The target is a MoaD/ThiS family protein from a Chloroflexota bacterium.

Target sequence: MSVKVKLHPYLRKFAGGESVVEVSGHTVAECLGDLEAKFPGMKQQLLDEQGKLRSFYDICVNLQSSQTDPLSEPVKDGDELLIITVIAGG

Starting binder sequence: SEIIERWDRYFARYYVFRQLGASPERVMRLIREMSRELPEVLEEEESYVKTFLIILQKFGREFRDVPDLIELIDRAMRRARELLREAAQ

Here is the predicted structure of the unmutated complex.
Amino acid sequence: MSVKVKLHPYLRKFAGGESVVEVSGHTVAECLGDLEAKFPGMKQQLLDEQGKLRSFYDICVNLQSSQTDPLSEPVKDGDELLIITVIAGG
Amino acid sequence: SEIIERWDRYFARYYVFRQLGASPERVMRLIREMSRELPEVLEEEESYVKTFLIILQKFGREFRDVPDLIELIDRAMRRARELLREAAQ
Repeated sequence: MSVKVKLHPYLRKFAGGESVVEVSGHTVAECLGDLEAKFPGMKQQLLDEQGKLRSFYDICVNLQSSQTDPLSEPVKDGDELLIITVIAGG
Repeated sequence: SEIIERWDRYFARYYVFRQLGASPERVMRLIREMSRELPEVLEEEESYVKTFLIILQKFGREFRDVPDLIELIDRAMRRARELLREAAQ
């Protein structure tokens, strides 16, 4: 199973400079788990202490923003996740 | 680059609008500013155009009862999608 995660430029420094990372998972949350395993610290960047996506990030499956909780969105083989930020990097 | 820095500031403006609210006029101004620069930013960072599409979807849901803004959003989304499609060819 292969899902491509495309990272906003600000986030690429937390993924070894990579703009696209291949992961596995059947939900966005599971895909983030695999992303964390590959790049420890990524979930701390993306999630608050309650496990919710921080307000300045969004995660979209195939360029569709979630109307509810991005983390619960289903993911299938060949899908593309876009992780975006609306805050300038630092 | 200057275009990347400018778009980072557009995204910061969007974040402020989301946190504090914004009038339809301020949202329309932001969308028009970003729309004018789509070809330039696409040449440097395709993901910024995709981020713009997501922002437009969120504004469309928030301002669904504002016809002029919805019309602008629809035009901007079509333009952004067209540019992305042409770049993929």

All structures and binding effects described here are model predictions, and experiments might show something different.

The first mutant, I54F, is predicted to bind far more weakly than the starting design. In the binder's helix 3, I54 rests against the target's C60, L63 and I84. With phenylalanine there, the model cannot place the binder with confidence. The ring is hydrophobic too, but may be too broad and rigid for this patch.

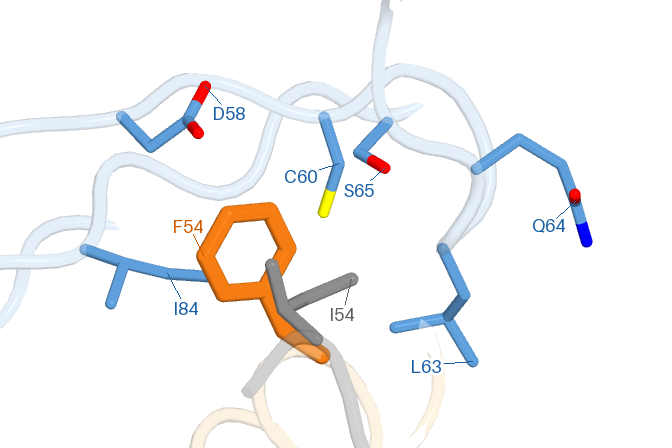
Close-up of I54F near the target's C60, L63 and I84, with the old side chain in gray, the new one in orange and target residues in blue. In every panel, a dashed line is a polar contact in that particular model; only those that persist from model to model count as bonds in the text.

With Q57S, predicted binding is reduced. Q57, also in helix 3, hydrogen bonds to the backbone of the target's loop residues L63 and S65, whereas the mutant has no reliable docked position. Serine can form hydrogen bonds, but is probably too short to reach that loop.

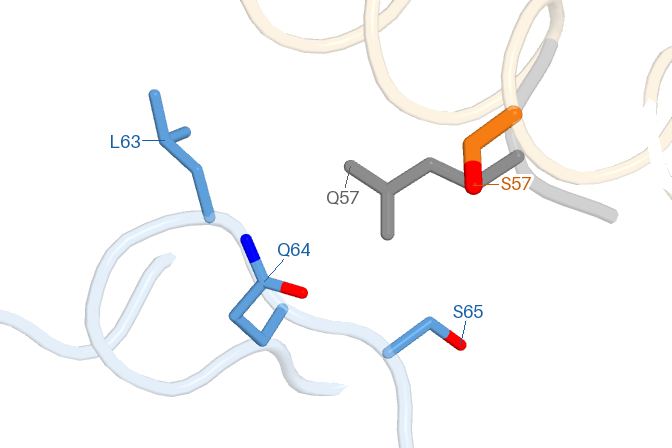
Close-up of Q57S with the target's L63, Q64 and S65.

R18K leaves predicted binding essentially unchanged. Lysine at this helix 1 position makes the same hydrogen bond to the target's S55 backbone as arginine, although binder Y15 loses contact with the target's I87. Either long, positive donor seems to serve, and the starting design remains the current lead.

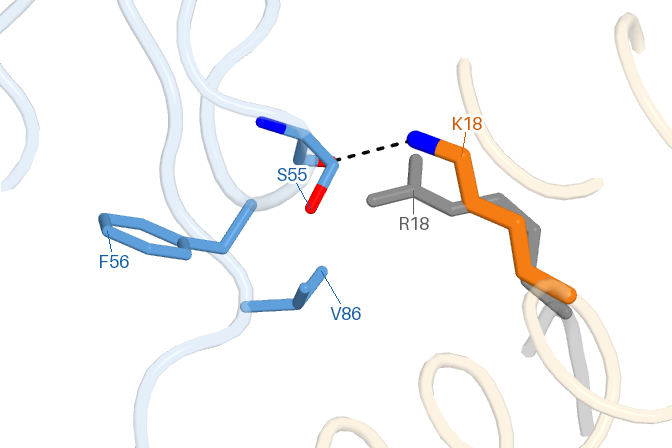
Close-up of R18K with the target's S55, F56 and V86.

Predicted affinity falls with K50V. K50, in helix 3, lies against the target's L63 and forms a salt bridge with its E80, but also sits near the like charge of its K6. The valine mutant's placement is uncertain, so any explanation is tentative: a short, branched side chain may remove the repulsion while offering little in place of the lost contacts.

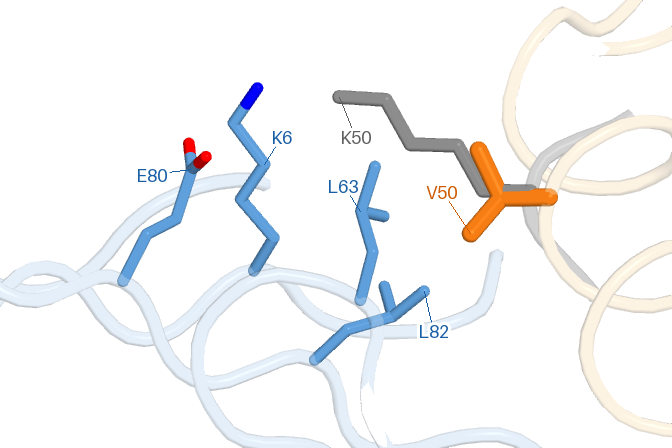
Close-up of K50V with the target's K6, L63, E80 and L82.

K50M comes out far ahead in the prediction and becomes the current lead. Methionine gives up the salt bridge to the target's E80, keeps the contact with L63, and also settles against K6 and L82. It likely relieves the charge repulsion while preserving the reach that valine lacks. The site appears to value a long, nonpolar side chain more than the salt bridge.

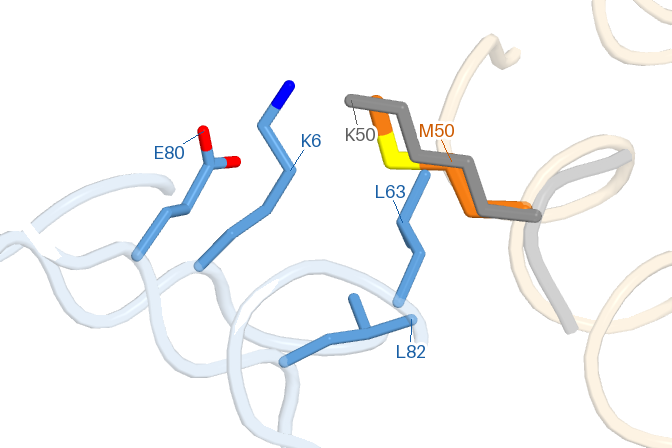
Close-up of K50M with the target's K6, L63, E80 and L82.

On the K50M background, I54F lowers predicted affinity sharply. Isoleucine's contacts with the target's C60, L63 and I84 again give way to a complex the model cannot resolve. Methionine one helical turn away evidently does not help accommodate the ring.

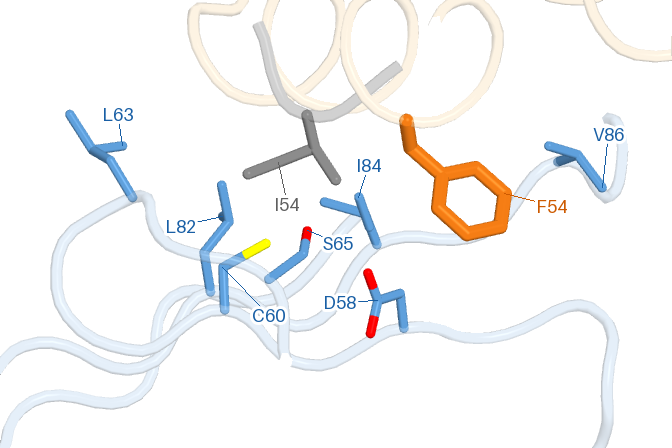
Close-up of I54F with target residues including C60, L63 and I84.

I54M is predicted to bind far more weakly than the current lead. Methionine still meets the target's C60 and I84 but loses L63, while binder D8 gains a contact with the target's A88. Since this side chain is both nonpolar and flexible, the result suggests that the patch needs isoleucine's compact, branched shape as well as its hydrophobicity.

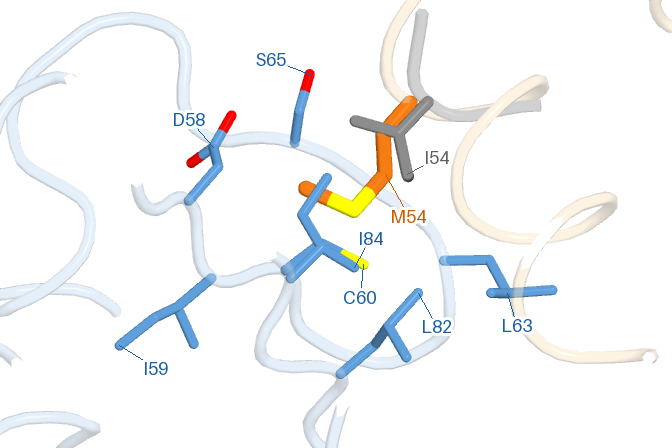
Close-up of I54M with target residues including C60, L63 and I84.

For Q19E, predicted binding is about the same, and the mutation is not kept. Neither glutamine nor glutamate at this helix 1 position makes a lasting contact with the target, so the new charge has no evident partner. Binder D8 picks up the target's A88 here too, without apparent benefit.

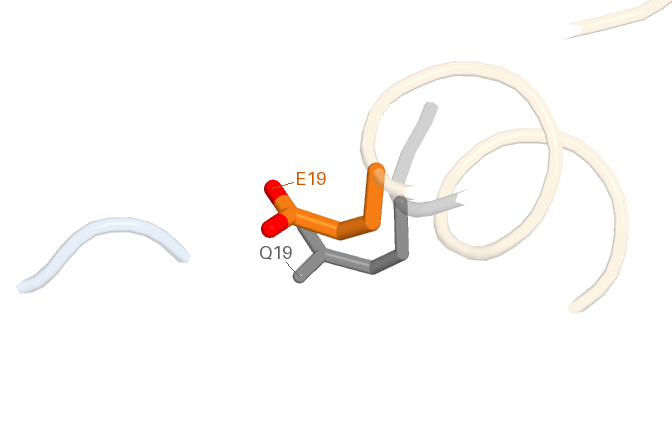
Close-up of Q19E, with no target residue near enough to be drawn.

R81L falls far behind in the prediction. In helix 4, R81 only grazes the target's Q64, and leucine merely brushes L63 instead; binder D8 again gains A88. These contacts do not explain so large a loss. Arginine may help stabilize the binder's own surface, but that is conjecture.

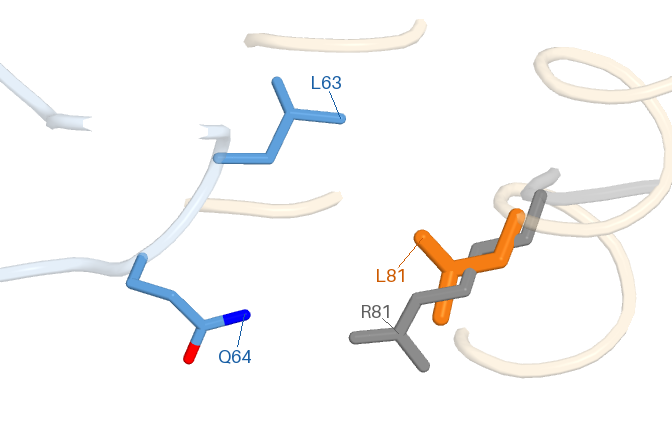
Close-up of R81L with the target's L63 and Q64.

L84Y brings a large drop in predicted affinity. The binder's L84, also in helix 4, has only a glancing contact with the target's L63, whereas tyrosine hydrogen bonds to the target's K6. A new bond is therefore no guarantee of a gain. The larger ring might disturb nearby side chains, though the contacts leave the cause open.

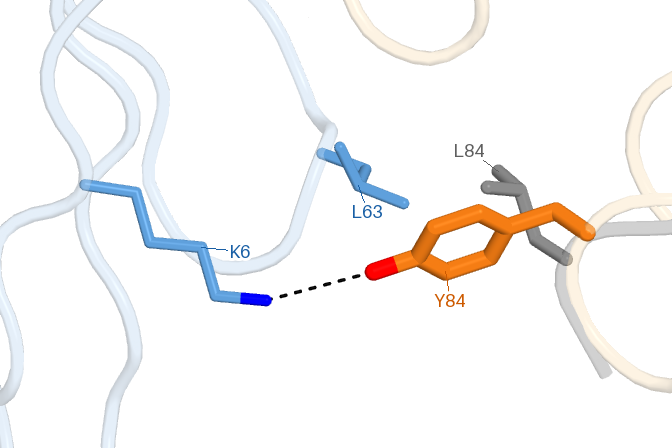
Close-up of L84Y with the target's K6 and L63.

Predicted binding is reduced by R61K. From helix 3, R61 hydrogen bonds to the target's S65 and lies along its Q67, while lysine only skims S65, S66 and Q67. The charge is preserved, so this polar loop probably favors arginine's broad, flat guanidinium group and its ability to donate hydrogen bonds in several directions.

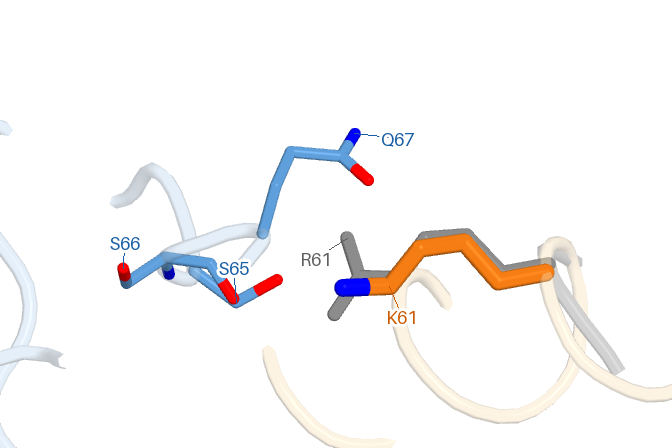
Close-up of R61K with the target's S65, S66 and Q67.

With S47T, predicted binding is improved, and the current lead becomes K50M+S47T. Near the start of helix 3, serine lightly touches the target's H8, P9 and R12. Threonine keeps those faint contacts and extends them to K6, L7 and L82. Its extra methyl group may fill a little space at the interface while the hydroxyl is retained.

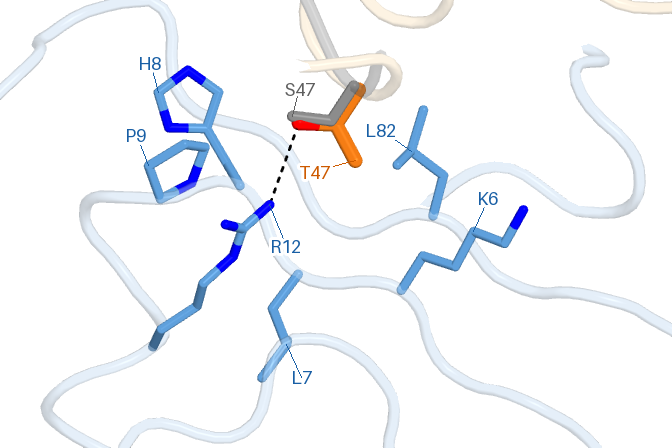
Close-up of S47T with the target's K6, L7, H8, P9, R12 and L82.

Added to K50M+S47T, I54F is predicted to bind far more weakly. This time the complex can be read: phenylalanine keeps the target's I84 and meets D58, but loses C60 and L63. Binder Q57 also stops resting against the target's S65. This supports the idea that the ring cannot occupy isoleucine's place and unsettles its neighbors.

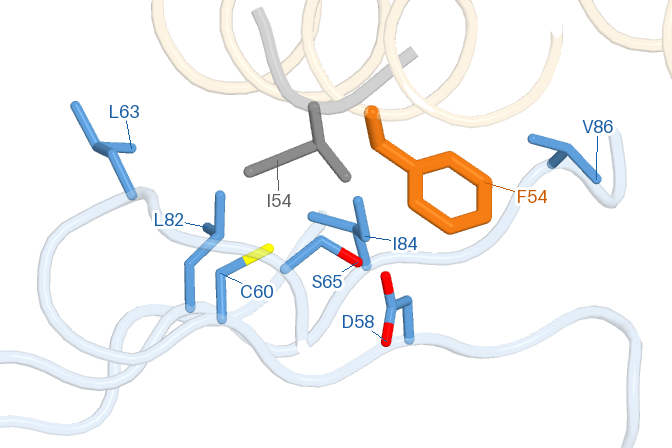
Close-up of I54F with target residues including D58, C60, L63 and I84.

Predicted affinity falls steeply with E45W. In the loop before helix 3, E45 sits against the target's P9 and forms a salt bridge with its R12. The tryptophan mutant yields no trustworthy binding arrangement. Losing the charge pair, adding bulk, or both could be responsible.

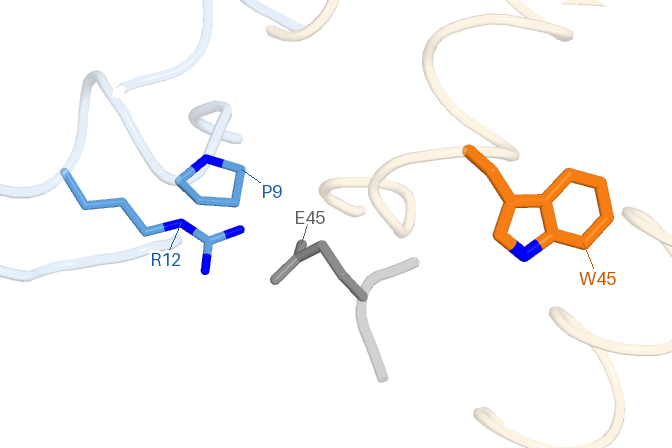
Close-up of E45W, laid onto the earlier design's pose, with the target's P9 and R12.

K58S comes out behind the current lead in the prediction. The binder's K58, in helix 3, forms a salt bridge with the target's D58, while serine holds no persistent contact. Binder L53 also loses the target's L63, Q57 no longer lies against S65, and R61 loses its hydrogen bond to S65. The salt bridge may therefore help seat this whole stretch of helix.

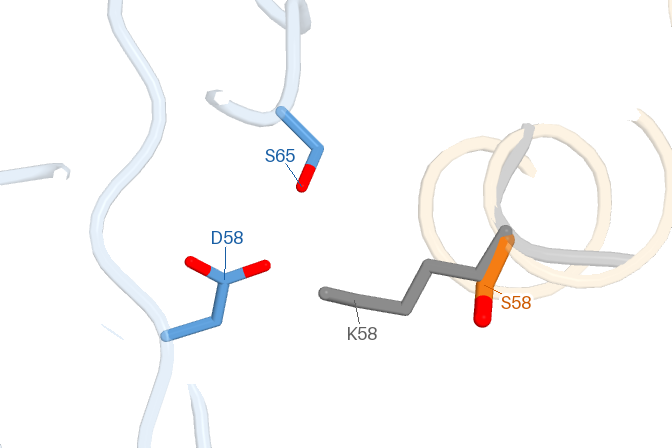
Close-up of K58S with the target's D58 and S65.

F11N is predicted to bind more tightly and joins K50M+S47T in the current lead. In helix 1, asparagine contacts the target's V86 just as phenylalanine does, and binder Y48 loses its contact with the target's P9. Nothing in these contacts accounts for the gain, though it suggests that a large aromatic side chain is unnecessary here.

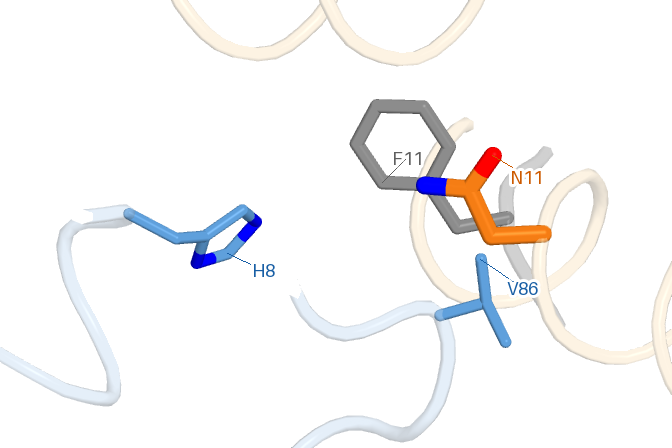
Close-up of F11N with the target's H8 and V86.

With D8V, predicted binding is greatly reduced. In the current lead, D8 in helix 1 hydrogen bonds to the target's Y10 and nestles against Y10 and A88. With valine, the model finds no convincing way to dock the binder. Valine cannot replace that hydrogen bond and is less suited to a helix than most nonpolar residues, either of which may contribute.

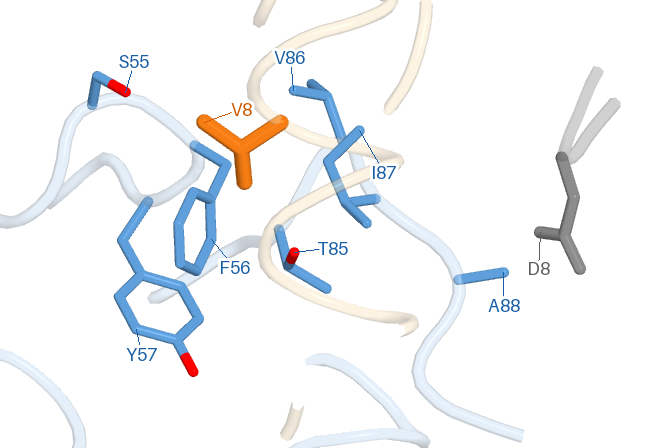
Close-up of D8V, laid onto the earlier design's pose, with target residues including V86, I87 and A88.

The best design overall is F11N+S47T+K50M. It comes out far ahead of the starting design in the prediction, and its interface is modelled with confidence.

Final binder sequence: SEIIERWDRYNARYYVFRQLGASPERVMRLIREMSRELPEVLEEEETYVMTFLIILQKFGREFRDVPDLIELIDRAMRRARELLREAAQ

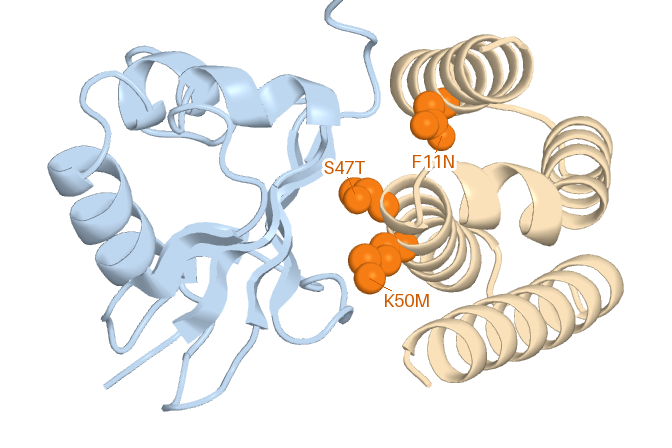
The whole final complex, with the target in pale blue, the binder in pale orange and the side chains that differ from the start as orange spheres.

For this target, the predictions favor a closely fitted nonpolar center on binder helix 3. Position 54 does best with isoleucine, against the target's C60, L63 and I84. Position 50 favors a long, uncharged methionine, against the target's K6, L63 and L82. Position 47 prefers threonine to serine, and in the final complex it rests on the target's H8 and P9. Binder Y48, T51 and L53 extend this surface, but are not varied.

Around that center, the predictions favor polar side chains with the right reach and charge: glutamine at 57 and arginine at 61 for the target's L63 to Q67 loop, lysine at 58 for its D58, and glutamate at 45 for its R12. Binder E46, also untested, pairs with the target's K6. On helix 1, they favor aspartate at 8 for the target's Y10, asparagine over phenylalanine at 11, and either arginine or lysine at 18 for the target's S55 backbone. The unvaried binder residues Y14 and Y15 cover the target's V86, with Y15 also hydrogen bonding to S55.

The predictions argue against phenylalanine or methionine at 54, valine at 50, shorter side chains at 57, 58 and 61, and hydrophobic replacements such as D8V and E45W. They also favor keeping the binder's R81 and L84, where the mutations tried carry a large predicted cost even though both residues make little contact with the target.